# Fitting a nanobody to a phage tail assembly protein

A phenylalanine projects from a helix of the target, a phage tail assembly protein from Xylella fastidiosa, and the starting nanobody gathers framework and CDR side chains around its ring. Elsewhere the site mixes charged and hydrophobic residues.

Target sequence: MTGPTTDTPYLREAEGGVRITFASPVSINGTTVNELWMREPTAGDMKRSFALPGNEGERELRIFSNLLEVAPEALETFSLRNYKRLQEAFLIFIE

Starting nanobody: DVQLVESGGGLVQPGGSLRLSCAASGFTFSVLLMGWFRQAPGKEREFIGAILIETGALFYAVSVKGRFTISRDNSKNTLYLQMNSLRPEDTAVYYCAAMAFSRETFRTLDYWGQGTLVTVSS

A model of the two together, with the target as the first chain:
Amino acid sequence: MTGPTTDTPYLREAEGGVRITFASPVSINGTTVNELWMREPTAGDMKRSFALPGNEGERELRIFSNLLEVAPEALETFSLRNYKRLQEAFLIFIE
Amino acid sequence: DVQLVESGGGLVQPGGSLRLSCAASGFTFSVLLMGWFRQAPGKEREFIGAILIETGALFYAVSVKGRFTISRDNSKNTLYLQMNSLRPEDTAVYYCAAMAFSRETFRTLDYWGQGTLVTVSS
Repeated sequence: MTGPTTDTPYLREAEGGVRITFASPVSINGTTVNELWMREPTAGDMKRSFALPGNEGERELRIFSNLLEVAPEALETFSLRNYKRLQEAFLIFIE
Repeated sequence: DVQLVESGGGLVQPGGSLRLSCAASGFTFSVLLMGWFRQAPGKEREFIGAILIETGALFYAVSVKGRFTISRDNSKNTLYLQMNSLRPEDTAVYYCAAMAFSRETFRTLDYWGQGTLVTVSS
């Protein structure tokens, strides 16, 4: 498959963001899904994350929660493999 | 190791000016933002302003807009805070901070300096 990056076939740039295919289904508001779409952060998103108090982990969850439109509590239930895919998706926007 | 070192704090009279410096070293990560915070005794830490490194976009808290200016010397990895028209309520410890992204751990990371004291008193 030559669509996404060669190192992360589960990430696909689409619609001004990144579509993430998970290694196993995740639960969002009681609905099971196999993928989510992460929008590209704006300068304001990054400034707000920088200005707000909290440790690095809390800040990361808030960033992902806003970009995915998913409650932080739901993200905390992701498997480590699926959560790493969120982190890898975010990397696309910053390099 | 990553370090942020502030300097330039001191005692100044109301209406005066100071320029703070933040020397950054040891970064092997992509730095996303750098900026300034302050904390007065008995108060929570307050955001002052920041620069988005890639674009140069500048942000300021309402309390300092028009009086404080952030600039950066790309050649020296140094962030500046020019403070003009200083008031007694600007008295605080001023901290330089950076938010970076580690490609190794895929995490955002926060870095803080030790702070420099600014006292505005007549």

All structures and outcomes here are computed, and none has been confirmed by experiment. Residues are numbered sequentially along each chain, without an antibody numbering scheme, which makes the target's phenylalanine F50. Each candidate is built from, and compared with, the working design, the best binder up to that point.

## 1. Candidate M99V

Binder M99, in CDR3, lies against target F50, and M99V shortens it. As long as M99V is included, the binder is predicted to fall far short of the working design, so the edit is dropped. No reliable complex emerges. Valine, branched close to the backbone, may lack the reach and flexibility that methionine supplies.

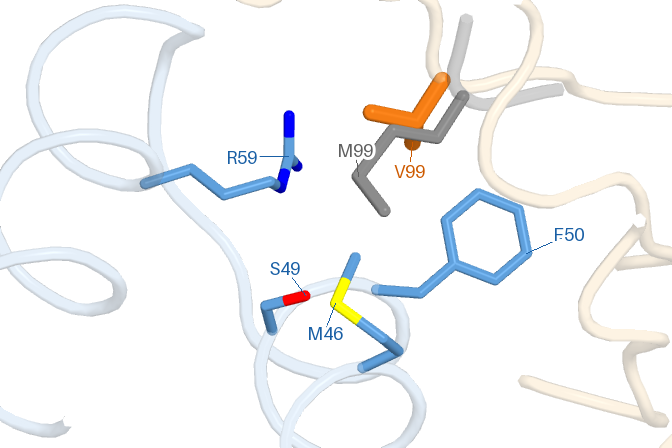
M99V, with the old side chain in gray, the new one in orange and target M46, S49, F50 and R59 in blue. Throughout, dashed lines are the polar contacts of just the one model drawn; the text counts only contacts that most of the models share.

## 2. Candidate L33I with T108D

Binder L33, in CDR1, contacts target M46 and F50, while T108, in CDR3, grazes target E56, E60 and F90. Predicted affinity for the variant with L33I and T108D drops steeply, and neither edit is kept. The binder cannot be placed with confidence. An aspartate near two glutamates could be repelled, but this candidate alone cannot separate the edits.

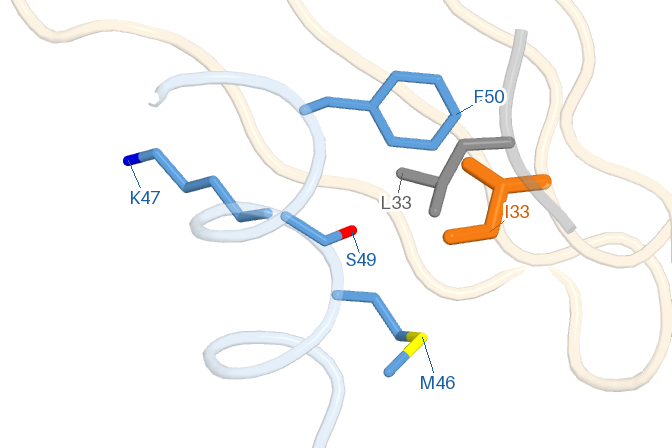
L33I beside target M46, K47, S49 and F50.

## 3. Candidate T108I

T108I puts a larger, nonpolar side chain where the binder's threonine only brushes target E56, E60 and F90. Under this edit, modelled affinity moves sharply upward, and the candidate becomes the working design.

I108 rests against target E60, I63 and F90, and binder M99 gains contact with target R59. Isoleucine keeps threonine's branched shape while trading the hydroxyl for more hydrocarbon, which probably fills a hydrophobic recess beside the glutamates.

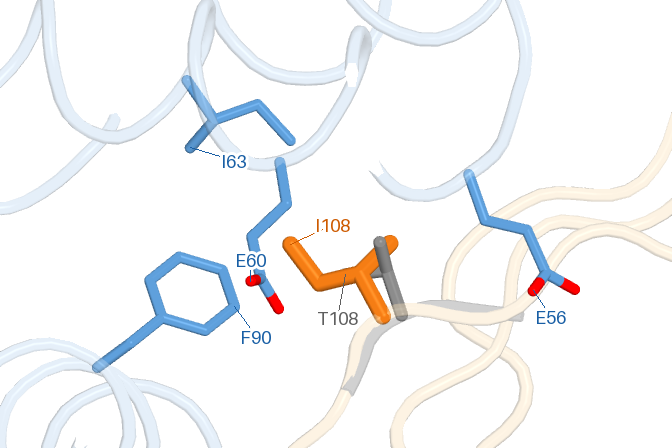
T108I among target E56, E60, I63 and F90.

## 4. Candidate L33I

L33I, now alone, shifts the branch point of the binder leucine that meets target M46 and F50. With it included, the binder is expected to track the working design closely, and leucine stays.

I33 keeps F50 but loses M46, while binder R107 gains a salt bridge to target E56. This tolerance points to T108D as the likelier problem in candidate 2, although the background has since changed.

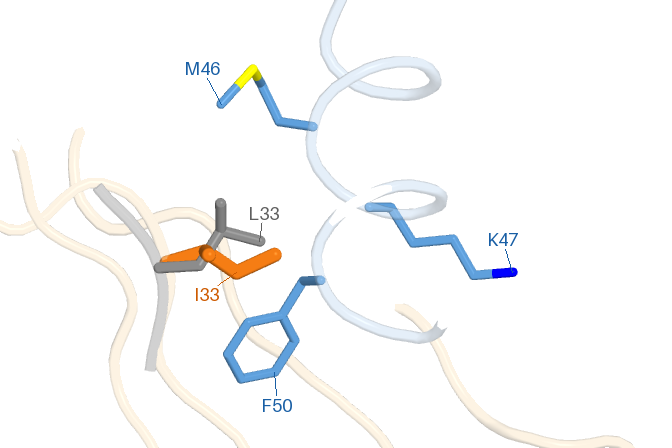
L33I with target M46, K47 and F50.

## 5. Candidate G35I with A98I

These edits enlarge binder G35 in CDR1 and A98 in CDR3, both at the margin of target F50. Predicted affinity for the double variant goes far down, and both are discarded. There is no dependable bound structure to inspect. One or both isoleucines may crowd the ring or disturb the nanobody's own packing.

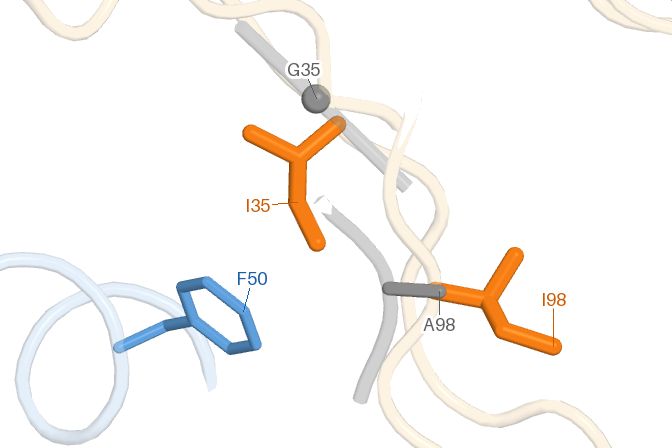
G35I and A98I near target F50.

## 6. Candidate F106L

Binder F106, in CDR3, spans target K84, Q87, E88 and L91. Under F106L, computed affinity rises, and the edit joins the working design.

In this model the leucine contacts target Q87 and L91. A smaller hydrophobic group may sit more easily on this partly polar helix, though the contacts alone do not explain the gain.

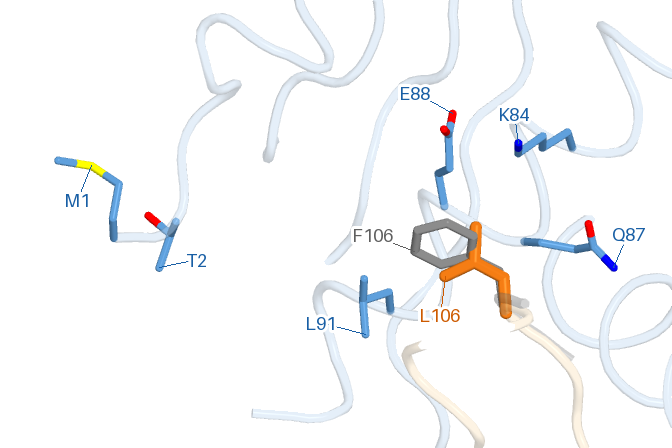
F106L with target K84, Q87, E88 and L91.

## 7. Candidate A50I

Binder A50, in CDR2, sets its methyl group against target F50. As long as it carries A50I, the binder is predicted to underperform the working design, so alanine remains.

I50 meets target K47 instead of the ring, and binder F47 also loses F50. A new backbone hydrogen bond from binder I108 to target E60 apparently does not compensate. The extra bulk seems to push the ring out of its seat.

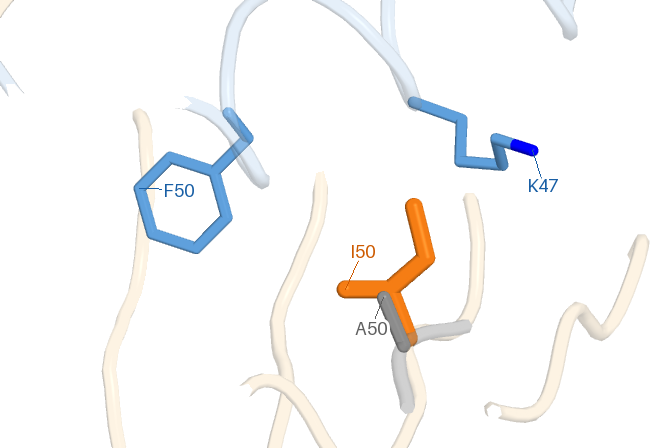
A50I beside target K47 and F50.

## 8. Candidate G35F

G35F adds an aromatic ring where the binder's glycine scarcely reaches target F50. Predicted affinity for this variant falls heavily, and glycine is retained.

F35 contacts target K47 and F50, binder M99 reaches target M46, and binder I108 gains contacts with target E60 and I63. However, binder L33, F47 and A50 all lose F50. Glycine probably leaves the space that the target's ring needs, so a new contact here comes at the expense of the surrounding pocket.

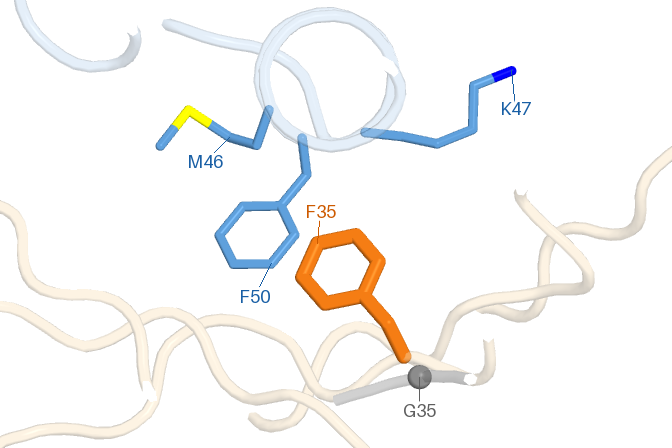
G35F with target M46, K47 and F50.

## 9. Candidate S30I

Binder S30, in CDR1, makes only glancing contact with target I94. Under S30I, modelled affinity moves upward, and the edit is carried forward.

I30 now settles against I94, although binder R103 loses its contact with target L91. The likely benefit is that isoleucine shields a nonpolar side chain from water better than a small, polar serine can.

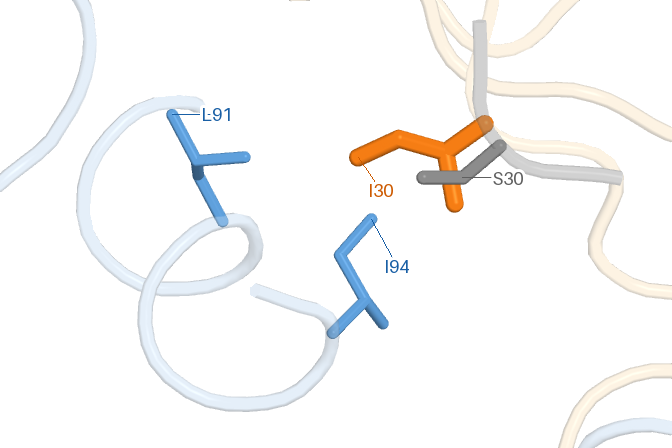
S30I near target L91 and I94.

## 10. Candidate M99E with L109H

Binder M99 now touches target F50 and R59, while L109, also in CDR3, skims target E56. With M99E and L109H included, the binder is expected to trail the working design by a wide margin, and the pair is rejected.

The new contacts look attractive: E99 keeps F50 and forms a salt bridge with R59, and H109 hydrogen bonds to E56. Burying a carboxylate beside an aromatic ring may cost more in lost hydration than these bonds repay, but neither edit is tested alone.

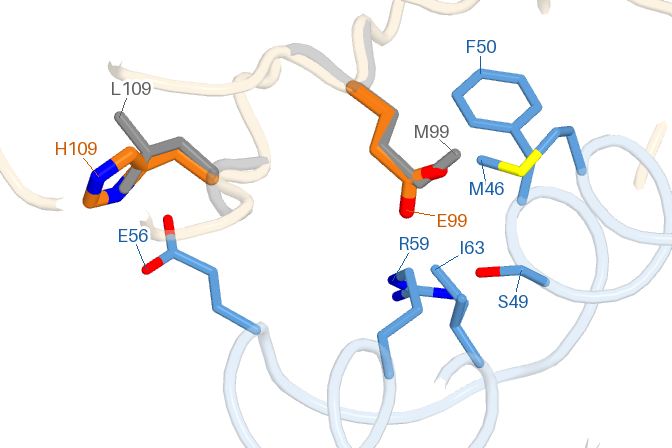
M99E and L109H with target M46, S49, F50, E56, R59 and I63.

## 11. Candidate L109Y

L109Y places tyrosine where the binder's leucine lightly touches target E56. Predicted affinity stays about the same, and the working design is unchanged.

Y109 lies more fully against E56, but binder I108 loses target F90 and binder D110 no longer packs against target R59. The gain and losses may cancel.

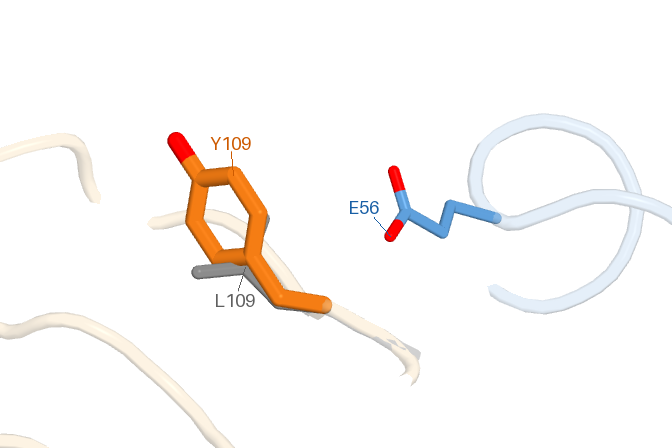
L109Y beside target E56.

## 12. Candidate L109K

L109K swaps the same binder leucine, on the fringe of target E56, for a positively charged residue. Under this edit, computed affinity hardly moves, and leucine stays.

K109 forms no salt bridge and only grazes E56, while binder I108 and D110 lose the same packing as with tyrosine. The lysine probably remains in water, where a nearby opposite charge is worth little.

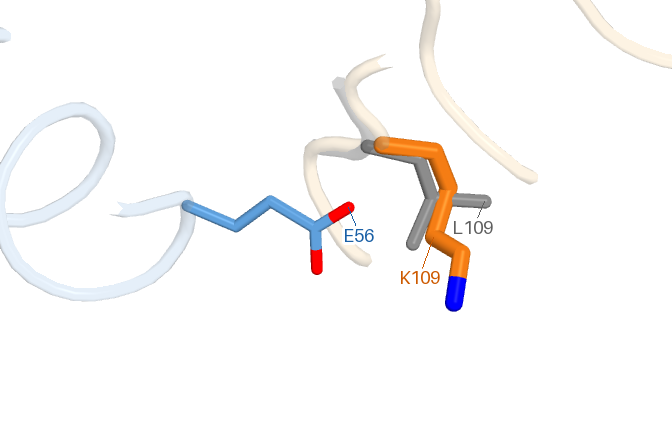
L109K beside target E56.

## 13. Candidate F29E with A97S

Binder F29, in CDR1, has no persistent contact with the target, whereas A97, in CDR3, touches target F50. As long as F29E and A97S are both included, the binder is predicted to outbind the working design, and both are adopted.

E29 still makes no lasting contact, and S97 still meets F50. The contacts therefore do not explain the improvement, and neither edit can be credited alone.

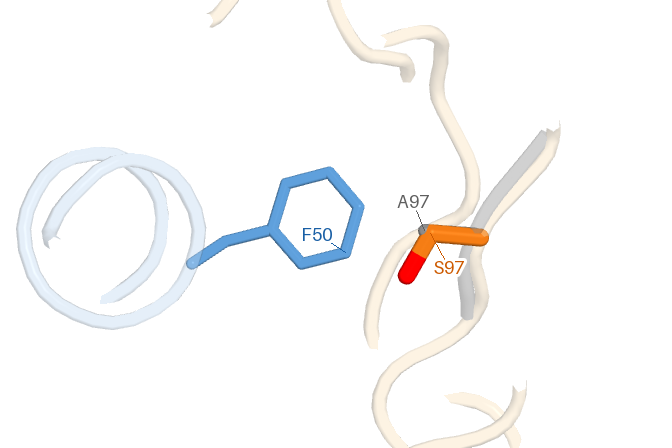
A97S against target F50.

## 14. Candidate F101Y

Binder F101, in CDR3, covers target F90, L91 and I94, and F101Y adds a hydroxyl to its ring. Predicted affinity for this variant is essentially level, so phenylalanine is kept.

Y101 preserves those contacts and hydrogen bonds to the backbone of target Q87, while binder M99 picks up target S49. The new bond may merely replace one made with water.

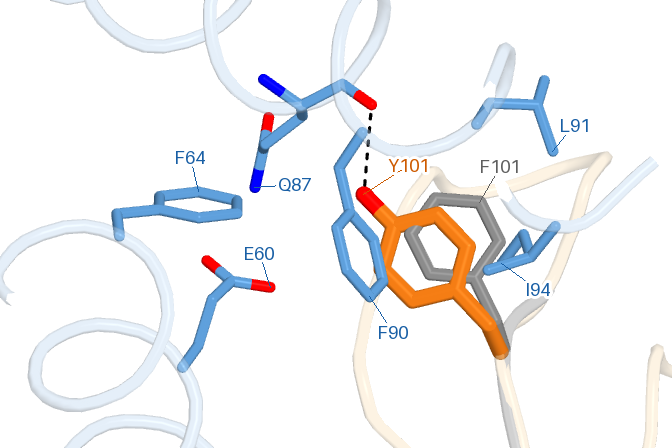
F101Y with target Q87, F90, L91 and I94.

## 15. Candidate R107G

Binder R107, in CDR3, forms a salt bridge with target E60 in the starting design but by now only brushes target E60 and Q87. Under R107G, modelled affinity holds roughly steady, and the edit is not taken up. Glycine makes the same faint contacts, suggesting that the arginine side chain contributes little at this stage.

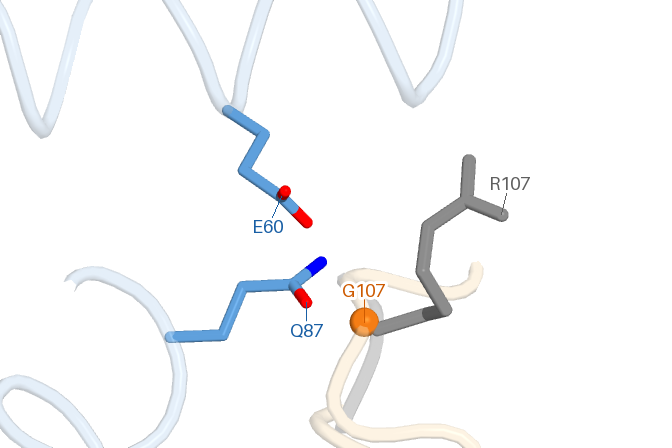
R107G near target E60 and Q87.

## 16. Candidate L109K

L109K returns in a binder that now carries F29E and A97S, with L109 still at the edge of target E56. With lysine included, the binder is expected to match the working design closely, and leucine again remains. K109 scarcely engages E56, consistent with a position that is largely exposed.

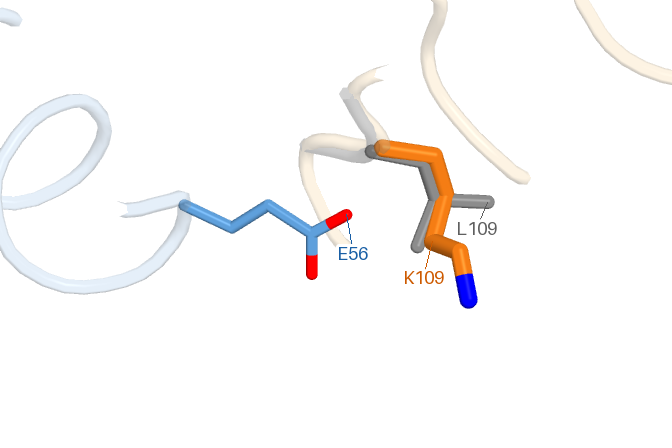
L109K with target E56.

## 17. Candidate L33N with L109Y

L33N makes the binder's contact with target M46 and F50 polar, and L109Y replaces the leucine that skirts target E56. Predicted affinity for this variant goes down, and the working design stands.

N33 keeps F50 but loses M46, and Y109 hardly reaches E56. Binder L52 gains target M46, while binder F47 loses target K47. Since L109Y is neutral in an earlier background, L33N is the likelier cause. Isoleucine also loses M46 without penalty, so the trouble is probably a polar amide in a nonpolar pocket.

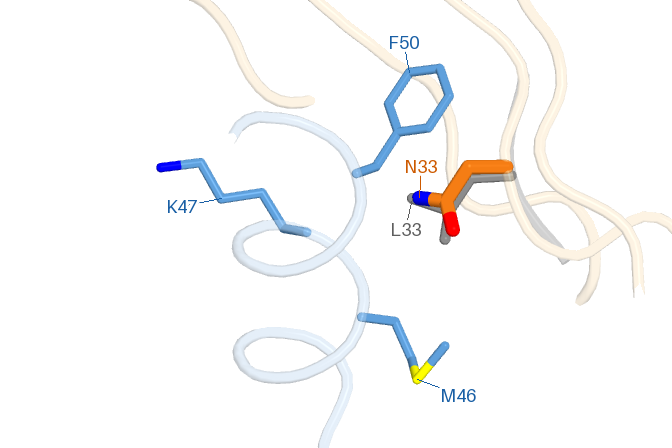
L33N with target M46, K47 and F50.

## The resulting design and what the target wants

The best design is candidate 13, which carries F29E, S30I, A97S, F106L and T108I. It is predicted to bind far better than the start, with a confidently modelled interface.

Final sequence: DVQLVESGGGLVQPGGSLRLSCAASGFTEIVLLMGWFRQAPGKEREFIGAILIETGALFYAVSVKGRFTISRDNSKNTLYLQMNSLRPEDTAVYYCSAMAFSRETLRILDYWGQGTLVTVSS

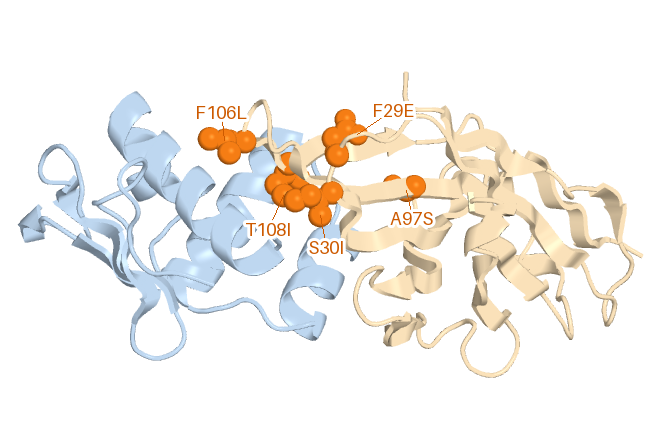
The whole final complex, with the target in pale blue, the binder in pale orange and the side chains that differ from the start as orange spheres.

The predictions favor a roomy, mostly nonpolar pocket for target F50. Binder L33, F37, F47 and M99 supply its hydrophobic walls, with small residues at positions 35, 50 and 97. Alongside it, binder L52 and F59 cover target A43.

They also favor hydrophobic cover for target I63, F90, L91 and I94. Isoleucine at binder position 108 gives the largest predicted gain, supported by isoleucine at 30, leucine at 32 and 106, and an aromatic ring at 101. Salt bridges from binder R103 to target E95 and from binder D110 to target R59 persist, though no edit tests them.

The predictions argue against bulk at binder positions 35 and 50 and against valine at 99. Less certainly, because the evidence comes from paired edits, they disfavor a polar residue at 33 and negative charge at 99 or 108. Positions 107 and 109 tolerate the single edits tried but offer no gain. The clearest modelled benefits come from extending nonpolar side chains toward loosely covered hydrophobic surface while leaving target F50 its space.